User: The target is the Roadblock/LC7 domain-containing protein from Trinickia violacea.

Target sequence: MANVDNQSEPLLTLAEYLELSLDEGGLVILARTSEQSFTVYIGDMMDSLGDMRTRGNIAAATALAILEQTSPGWNQIVVGGQTYRFMRTYAQLEEIPATVFTPI

Starting nanobody, numbered sequentially: QVQLQESGGGLVQAGGSLRLSCAASGRLSDNSGMGWFRQAPGKEREFVAAINYKGNITYDADSVKGRFAISRDNAKNTVYLQMNSLKPEDTAVYYCAADERFTGLSLLGGYDYWGQGTQVTVSS

The two are predicted to dock like this:
């Protein structure tokens, strides 16, 4: 019996936000905002989280799977036949830990 | 027009600590950022850490997360890198960098000004 692999959706979710950041000229930022969810921001200037655009919330399990399926530093992934290249770094945004995906 | 001078490098045992300093001469805008990069022999220069002008937003390479902390003192126009739990793989020349506008390209090494570098050597 085939098992549905919910892990494939984390990279699709990331790819969609990477596309949005490429269109807007910013970074994709994941910050845990509750035990159950991460908030996705897209921004280019980092004076505070209030200066960035909130683009959505994703389940913590989805965000953690994105982190498990990507590497620190340089990444290349293929999602839906498209190749995405980005750099993954860690950030501290006014005491809020975050992961940053910088598209190339 | 901005000159950067690093200090605080040296030889340290694995598990030890060092604090690097980088003093900037000249004025940086309120939208500026400062950062640290490192380069080991035969390797490409890599991002270590960056901080915005206010000092309330920092970025770190995952390899130094939890061990290194970047901070700044605007009264002294100086950025610091506190390096704890040092490992032999942290051995490199560490470069200070600054830009006029802190953007996503700064994380990829798009800085306007660079220091001369300071050697950090971590013995096993």
């Amino acid at each position: 019996m085939a098992n549905v692999d919910n892990q494939s959706e984390p990279l699709l979710t990331l790819a969609e936000y990477l596309e949005l950041s490429l269109d807007e000229g910013g970074l994709v930022i994941l910050a845990r905002t509750s035990e159950q969810s991460f908030t996705v921001y897209i921004g280019d200037m980092m004076d505070s989280l209030g200066d960035m655009r909130t683009r959505g919330n994703i389940a913590a399990a989805t965000a953690l799977a994105i982190l498990e399926q990507t590497s620190p530093g340089w990444n290349q992934i293929v999602v839906g036949g498209q190749t995405y290249r980005f750099m993954r770094t860690y950030a501290q945004l006014e005491e809020i830990p975050a992961t940053v995906f910088t598209p190339i | 027009q901005v000159q950067l001078q690093e200090s605080g490098g040296g030889l340290v045992q694995a598990g030890g600590s060092l604090r690097l300093s980088c003093a900037a001469s000249g004025r940086l805008s309120d939208n500026s950022g400062m950062g640290w990069f490192r380069q080991a022999p035969g390797k490409e220069r890599e991002f270590v850490a960056a901080i915005n002008y206010k000092g309330n937003i920092t970025y770190d390479a995952d390899s130094v997360k939890g061990r290194f902390a970047i901070s700044r003192d605007n009264a002294k126009n100086t950025v610091y890198l506190q390096m704890n739990s040092l490992k032999p793989e942290d051995t490199a020349v560490y470069y200070c960098a600054a830009d006029e506008r802190f953007t996503g390209l700064s994380l990829l090494g798009g800085y306007d000004y660079w220091g001369q570098g300071t050697q950090v050597t971590v013995s096993s």

Expert: All structures and binding effects here are computed predictions, not measurements.

User: The first candidate is Asn31Ser + Asn52Lys. The binder's Asn31, in CDR1, has no steady target contact, while Asn52, in CDR2, hydrogen-bonds to the backbone of target Met46. Would you expect this to help engagement?

Expert: No, it should hinder engagement severely, and no reliable binding arrangement emerges. Lysine may be too long to sit against the target backbone, though the two edits can't be separated.

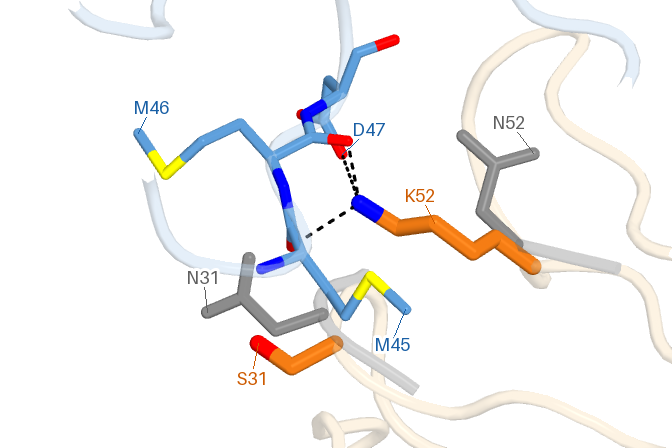
Asn52Lys + Asn31Ser with target Met45, Met46 and Asp47; old side chains are gray, new ones orange and target residues blue. In every panel, a dashed line is a polar contact in that particular model; only those that persist from model to model count as bonds in the text.

User: Is Tyr59Phe + Gly104Trp an upgrade on the start? Tyr59 in CDR2 rests against target Ala91 and Val100; Gly104 in CDR3 just grazes target Leu27 and Thr102.

Expert: Yes, a predicted upgrade, making this the best design so far. Phe59 keeps both contacts and adds target Met46, while Trp104 covers target Gly25, Gly26, Leu27 and Pro103. The extra nonpolar contact probably outweighs a hydrogen bond lost between binder Asn56 and target Glu94.

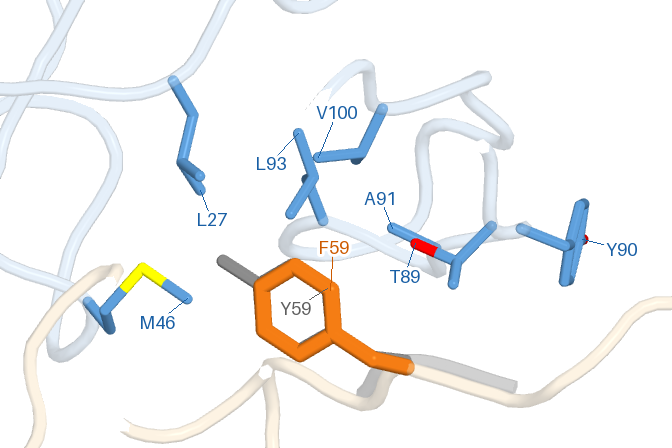
Tyr59Phe with target Met46, Ala91, Leu93 and Val100.

User: In that design, Asn52 hydrogen-bonds to the backbone of target Asp47. Evaluate Asn52Arg: better binder, worse binder, or equivalent?

Expert: A far worse binder, as modelled. Arginine bonds to the backbones of target Met46 and Asp47 and leans on Met46, but binder Trp104 loses target Gly26 and Pro103. Accommodating a long side chain here may disturb CDR3.

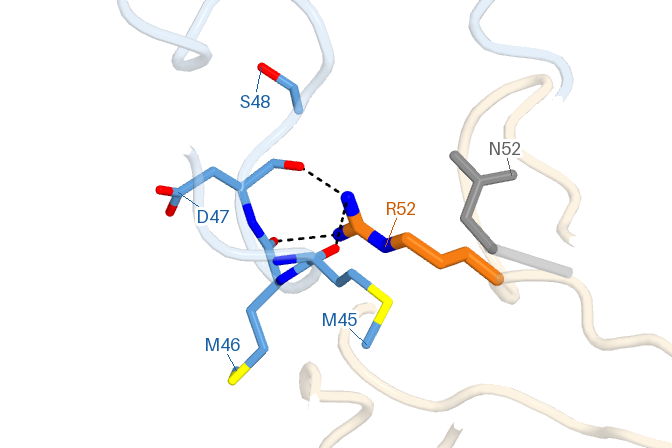
Asn52Arg with target Met45, Met46, Asp47 and Ser48.

User: Would I regret ordering Ile57Met + Trp104Phe + Leu105Ala? Ile57 in CDR2 touches target Ser48 and Leu93. In CDR3, Trp104 covers target Gly25 through Leu27 and Pro103, and Leu105 has no consistent partner.

Expert: No, predicted binding improves, and all three edits carry forward. Met57 adds target Leu49 and Glu94, perhaps through its longer reach. Phe104 lies against target Gly26, Leu27 and Thr102, and its backbone bonds to target Asp44. Ala105 makes no steady contact, while binder Phe59 gains target Leu93.

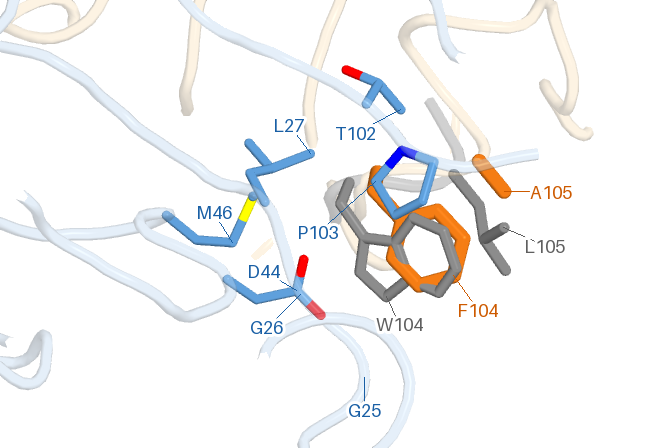
Trp104Phe + Leu105Ala with target Gly26, Leu27, Asp44 and Thr102.

User: Thr58 in CDR2 pairs backbone to backbone with target Gln92, and Phe59 contacts target Ala91, Leu93 and Val100. Should Thr58Leu + Phe59Met help engagement?

Expert: No, it should hinder it badly. Leu58 meets target Met45 and Ala91, and the binder shifts: its Met59 now pairs with target Tyr90, and its Met57 with target Gln92, leaving Ser48 and Leu49. This suggests that CDR2 slips out of register along the target strand.

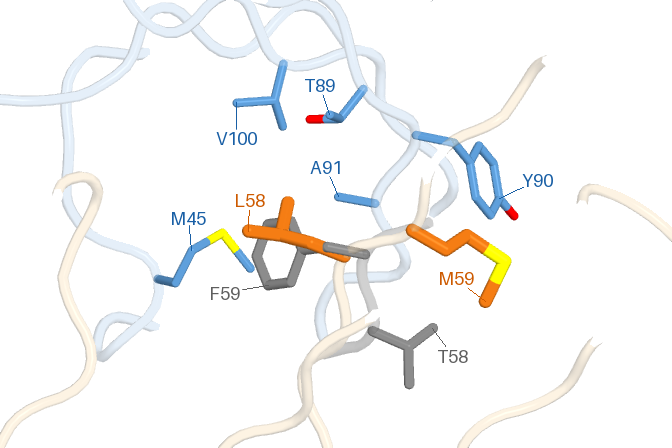
Thr58Leu + Phe59Met with target Met45, Tyr90 and Ala91, the old binder laid onto the new pose.

User: Is reverting with Met57Ile an upgrade? Met57 touches target Ser48, Leu49, Leu93 and Glu94.

Expert: No, a predicted downgrade. Isoleucine keeps target Ser48 and Leu93 and picks up Asp47, but loses Leu49 and Glu94. This single edit shows that Met57 contributes, probably because its flexible, unbranched chain reaches farther.

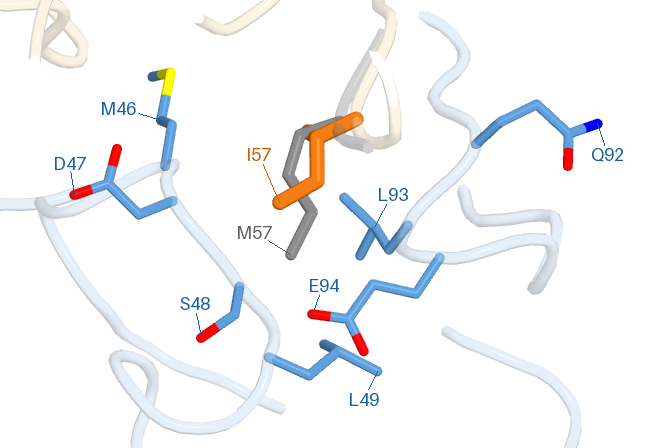
Met57Ile with target Asp47, Ser48, Leu49, Leu93 and Glu94.

User: Asn52 currently bonds to the backbone of target Met46, and Phe104 contacts target Gly26, Leu27, Asp44 and Thr102. Is Asn52Met + Phe104Leu better, worse or equivalent?

Expert: Far worse by prediction, with no trustworthy placement on the target. Another long residue at 52 could be responsible, as could losing the flat ring at 104.

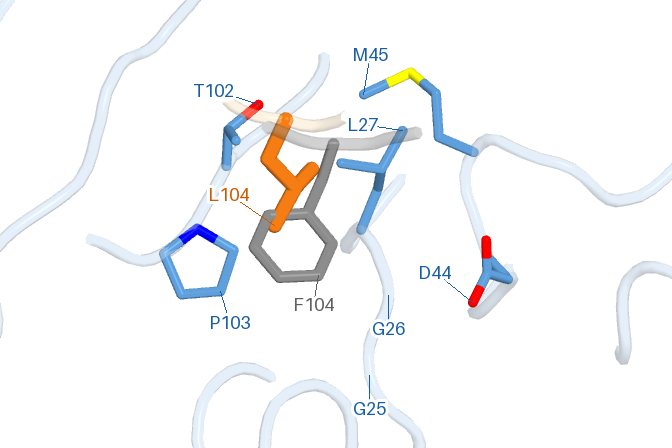
Phe104Leu with target Gly26, Leu27, Asp44 and Thr102.

User: Is Asn52Ser + Phe102Met something I'd regret ordering? Asn52 has that same backbone bond, and the binder's Phe102, in CDR3, only brushes target Met46.

Expert: No, binding is expected to improve, so this becomes the best design so far. Ser52 has no steady contact, while Met102 settles against target Met45. The Asn52 bond thus seems dispensable, but the gain could come from either the smaller residue or the new hydrophobic contact.

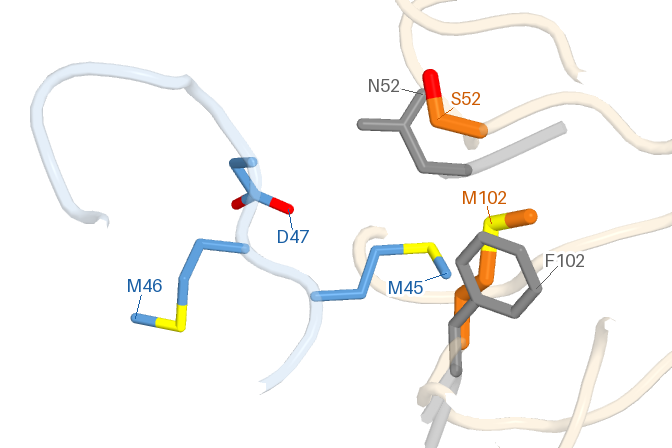
Phe102Met + Asn52Ser with target Met45, Met46 and Asp47.

User: Would you expect Met57Thr + Leu108Tyr to help? Met57 spans target Ser48, Leu49, Leu93 and Glu94; Leu108 in CDR3 sits against target Met87 and Thr102.

Expert: No, engagement should suffer greatly, and this candidate finds no convincing position. Threonine may lack methionine's reach, and tyrosine may be too bulky for leucine's place.

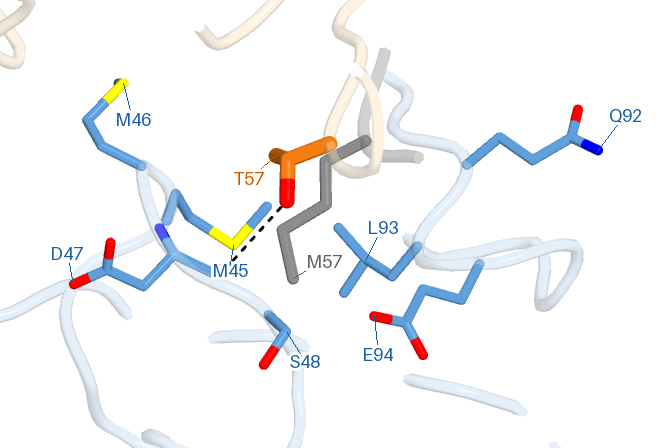
Met57Thr with target Ser48, Leu93 and Glu94.

User: Is Phe59His + Phe104Trp + Leu108Tyr an upgrade? Phe59 touches target Met45, Ala91, Leu93 and Val100, Phe104 the patch around target Leu27, and Leu108 target Met87 and Thr102.

Expert: No, a large predicted downgrade, without a dependable complex. Trp104 appears in an earlier improvement, so suspicion falls more on polar histidine in a hydrophobic patch, or on the larger Tyr108.

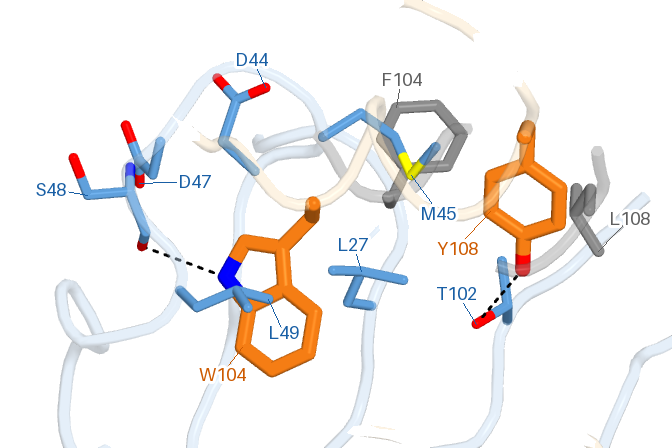
Phe104Trp + Leu108Tyr with target Leu27, Asp44, Met45 and Thr102.

User: The binder's Met102 and Leu107, both in CDR3, touch target Met45. Evaluate Met102Leu + Leu107Arg: better, worse or equivalent?

Expert: A much worse binder in the predictions, which leave its position uncertain. Burying arginine's charge against methionine is plausibly costly, although Leu102 may share the blame.

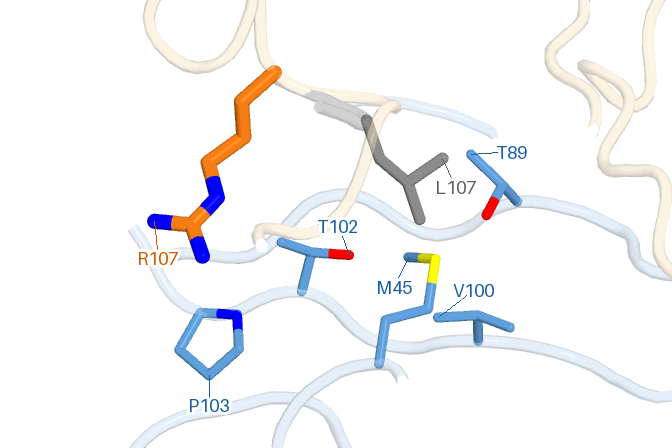
Leu107Arg with target Met45, Thr89 and Val100, the candidate laid onto the earlier design's pose.

User: Would I regret Phe59Asp + Phe104Met? Phe59 occupies the patch around target Ala91 and Val100, and Phe104 the one around target Leu27.

Expert: Probably; predicted binding gets far worse, and no credible arrangement appears. Both rings are gone, and aspartate would likely pay heavily for shedding water among nonpolar side chains.

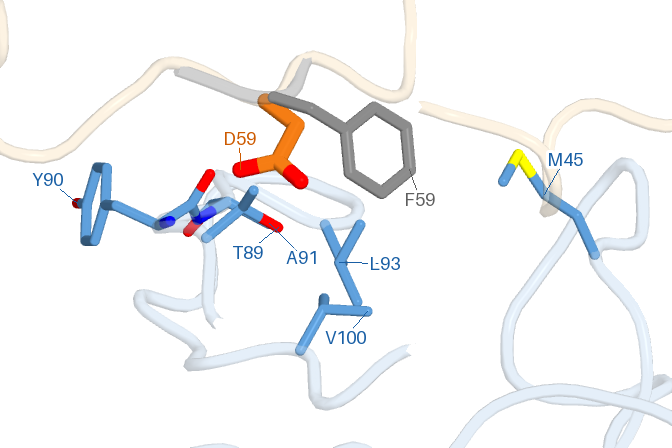
Phe59Asp with target Met45, Ala91, Leu93 and Val100, the candidate laid onto the earlier design's pose.

User: Would Leu107Tyr alone help engagement? The leucine rests on target Met45.

Expert: No, it should hinder engagement sharply. There is no reliable structure whose contacts could explain why, but the site may suit a compact aliphatic side chain better than a large ring with a hydroxyl.

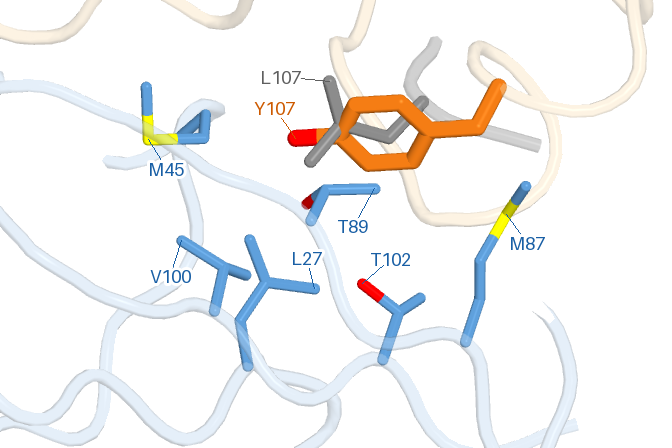
Leu107Tyr with target Met45, Thr89 and Val100.

User: Phe104 lies against target Gly26, Leu27 and Thr102, with its backbone bonded to target Asp44. Is Phe104His an upgrade?

Expert: Yes, a computed upgrade, and now the best design so far. Histidine keeps those contacts, presses against target Asp44, and adds hydrogen bonds to Asp44 and the backbone of target Gly25. Its ring apparently preserves the flat fit while satisfying nearby polar groups.

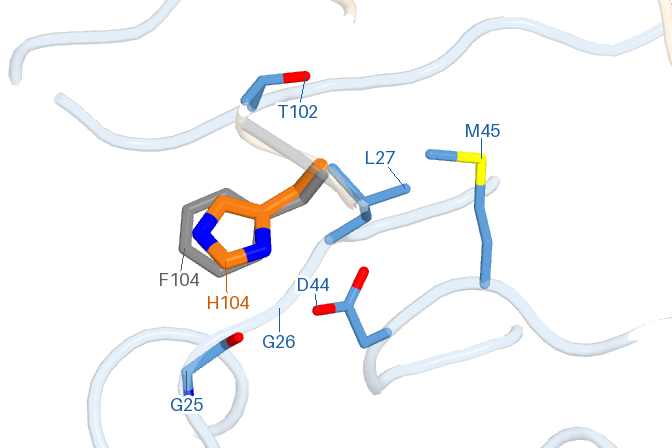
Phe104His with target Gly25, Gly26, Leu27, Asp44 and Thr102.

User: Phe59 still contacts target Met45, Ala91, Leu93 and Val100. Does Phe59Tyr make a better, worse or equivalent binder?

Expert: A worse binder, as modelled. Tyrosine keeps the same partners; binder Lys54 and Met57 gain contact with target Asp47, while binder Asn56 loses its packing against target Glu94. These contacts don't clearly explain the loss, though the hydroxyl may be unwelcome in nonpolar surroundings.

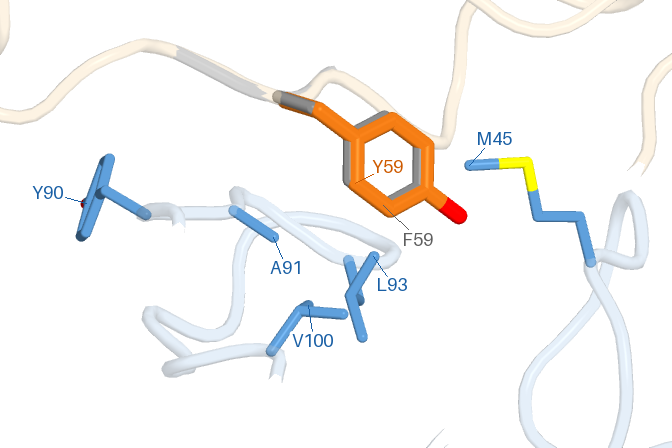
Phe59Tyr with target Met45, Ala91, Leu93 and Val100.

User: Asn56 in CDR2 bonds to the backbones of target Asp47 and Glu94 and leans on Glu94, while Phe59 fills its hydrophobic patch. Would I regret ordering Asn56Leu + Phe59Asn?

Expert: Probably; expected binding falls steeply. Leu56 still engages both partners, but Asn59 keeps only target Met45 and bonds to target Thr89. Binder Ser52, Tyr53 and Lys54 gain hydrogen bonds to target Asp47, yet His104 loosens its hold on target Asp44 and Leu108 leaves target Met87. The new bonds seemingly cannot replace the lost packing.

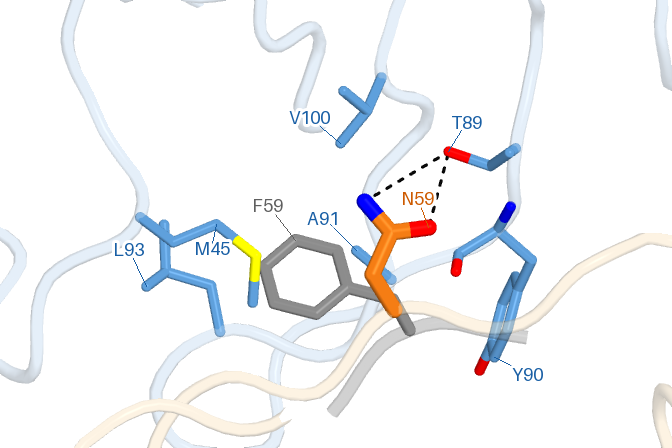
Phe59Asn with target Met45, Thr89, Ala91 and Val100.

User: Should Asn56Leu + Leu108Asp help? Asn56 holds target Asp47 and Glu94, and Leu108 touches target Met87 and Thr102.

Expert: No, it should hurt engagement greatly, leaving no well-defined complex. A charge beside target Met87 is a plausible cause, but Leu56 is also present in both of these poor candidates.

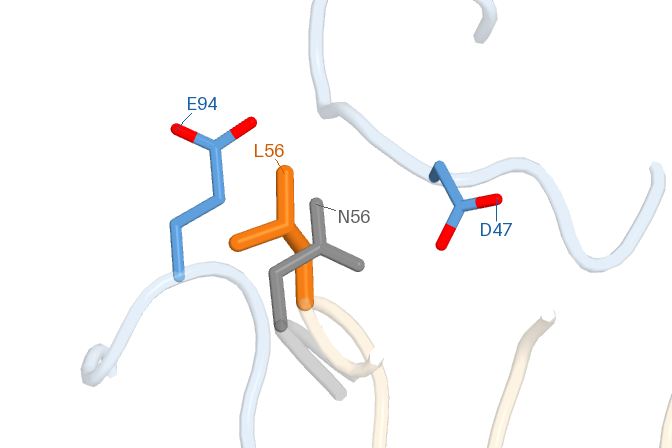
Asn56Leu with target Asp47 and Glu94.

User: Is Leu108Val an upgrade at that same contact with target Met87 and Thr102?

Expert: No, a predicted downgrade. Valine retains both partners and adds target Trp74, and binder Lys54 meets target Asp47, so the contacts don't explain the result. The shorter side chain may simply fit less snugly.

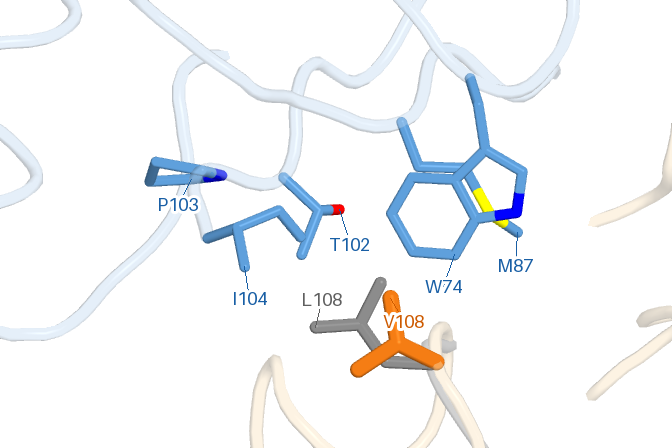
Leu108Val with target Trp74, Met87 and Thr102.

User: Which design is best overall, and what does this target want?

Expert: The best carries Asn52Ser + Ile57Met + Tyr59Phe + Phe102Met + Gly104His + Leu105Ala. It is predicted to bind far better than the start, with a confidently modelled interface.

Its sequence: QVQLQESGGGLVQAGGSLRLSCAASGRLSDNSGMGWFRQAPGKEREFVAAISYKGNMTFDADSVKGRFAISRDNAKNTVYLQMNSLKPEDTAVYYCAADERMTHASLLGGYDYWGQGTQVTVSS

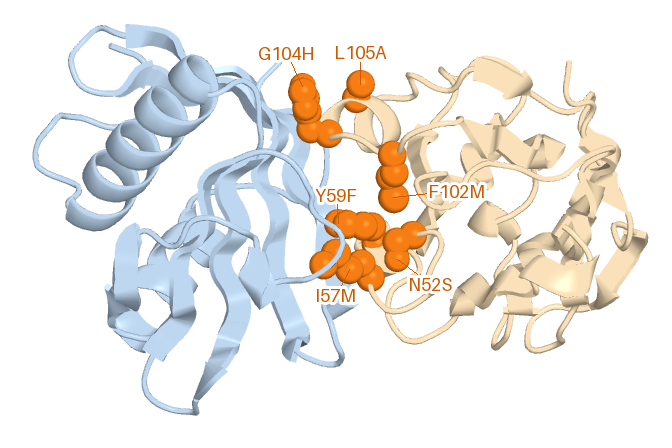
The final complex, with the target pale blue, the binder pale orange and side chains that differ from the start as orange spheres.

The predictions favor a binder whose Asn56, Thr58 and framework Asp60 pair backbone to backbone with target Glu94, Gln92 and Tyr90, respectively. Framework side chains support this pairing: Asp62 forms a salt bridge with target Arg88, Phe47 touches target Thr89, and Lys65 rests on target Tyr90.

Around that, they favor phenylalanine at 59 for the target's hydrophobic Met45, Ala91, Leu93 and Val100, and flexible methionine at 57 near target Ser48 and Leu93. Position 104 does best with histidine, a flat ring that can hydrogen-bond to target Gly25 and Asp44. Leucine is preferred at 107 and 108, while serine at 52 and methionine at 102 are supported only as a pair.

They disfavor tyrosine at 59 or 107, isoleucine at 57 and valine at 108. With less certainty, because those edits come in combinations, they also argue against long side chains at 52, charges at 59, 107 or 108, and edits that shift the backbone pairing.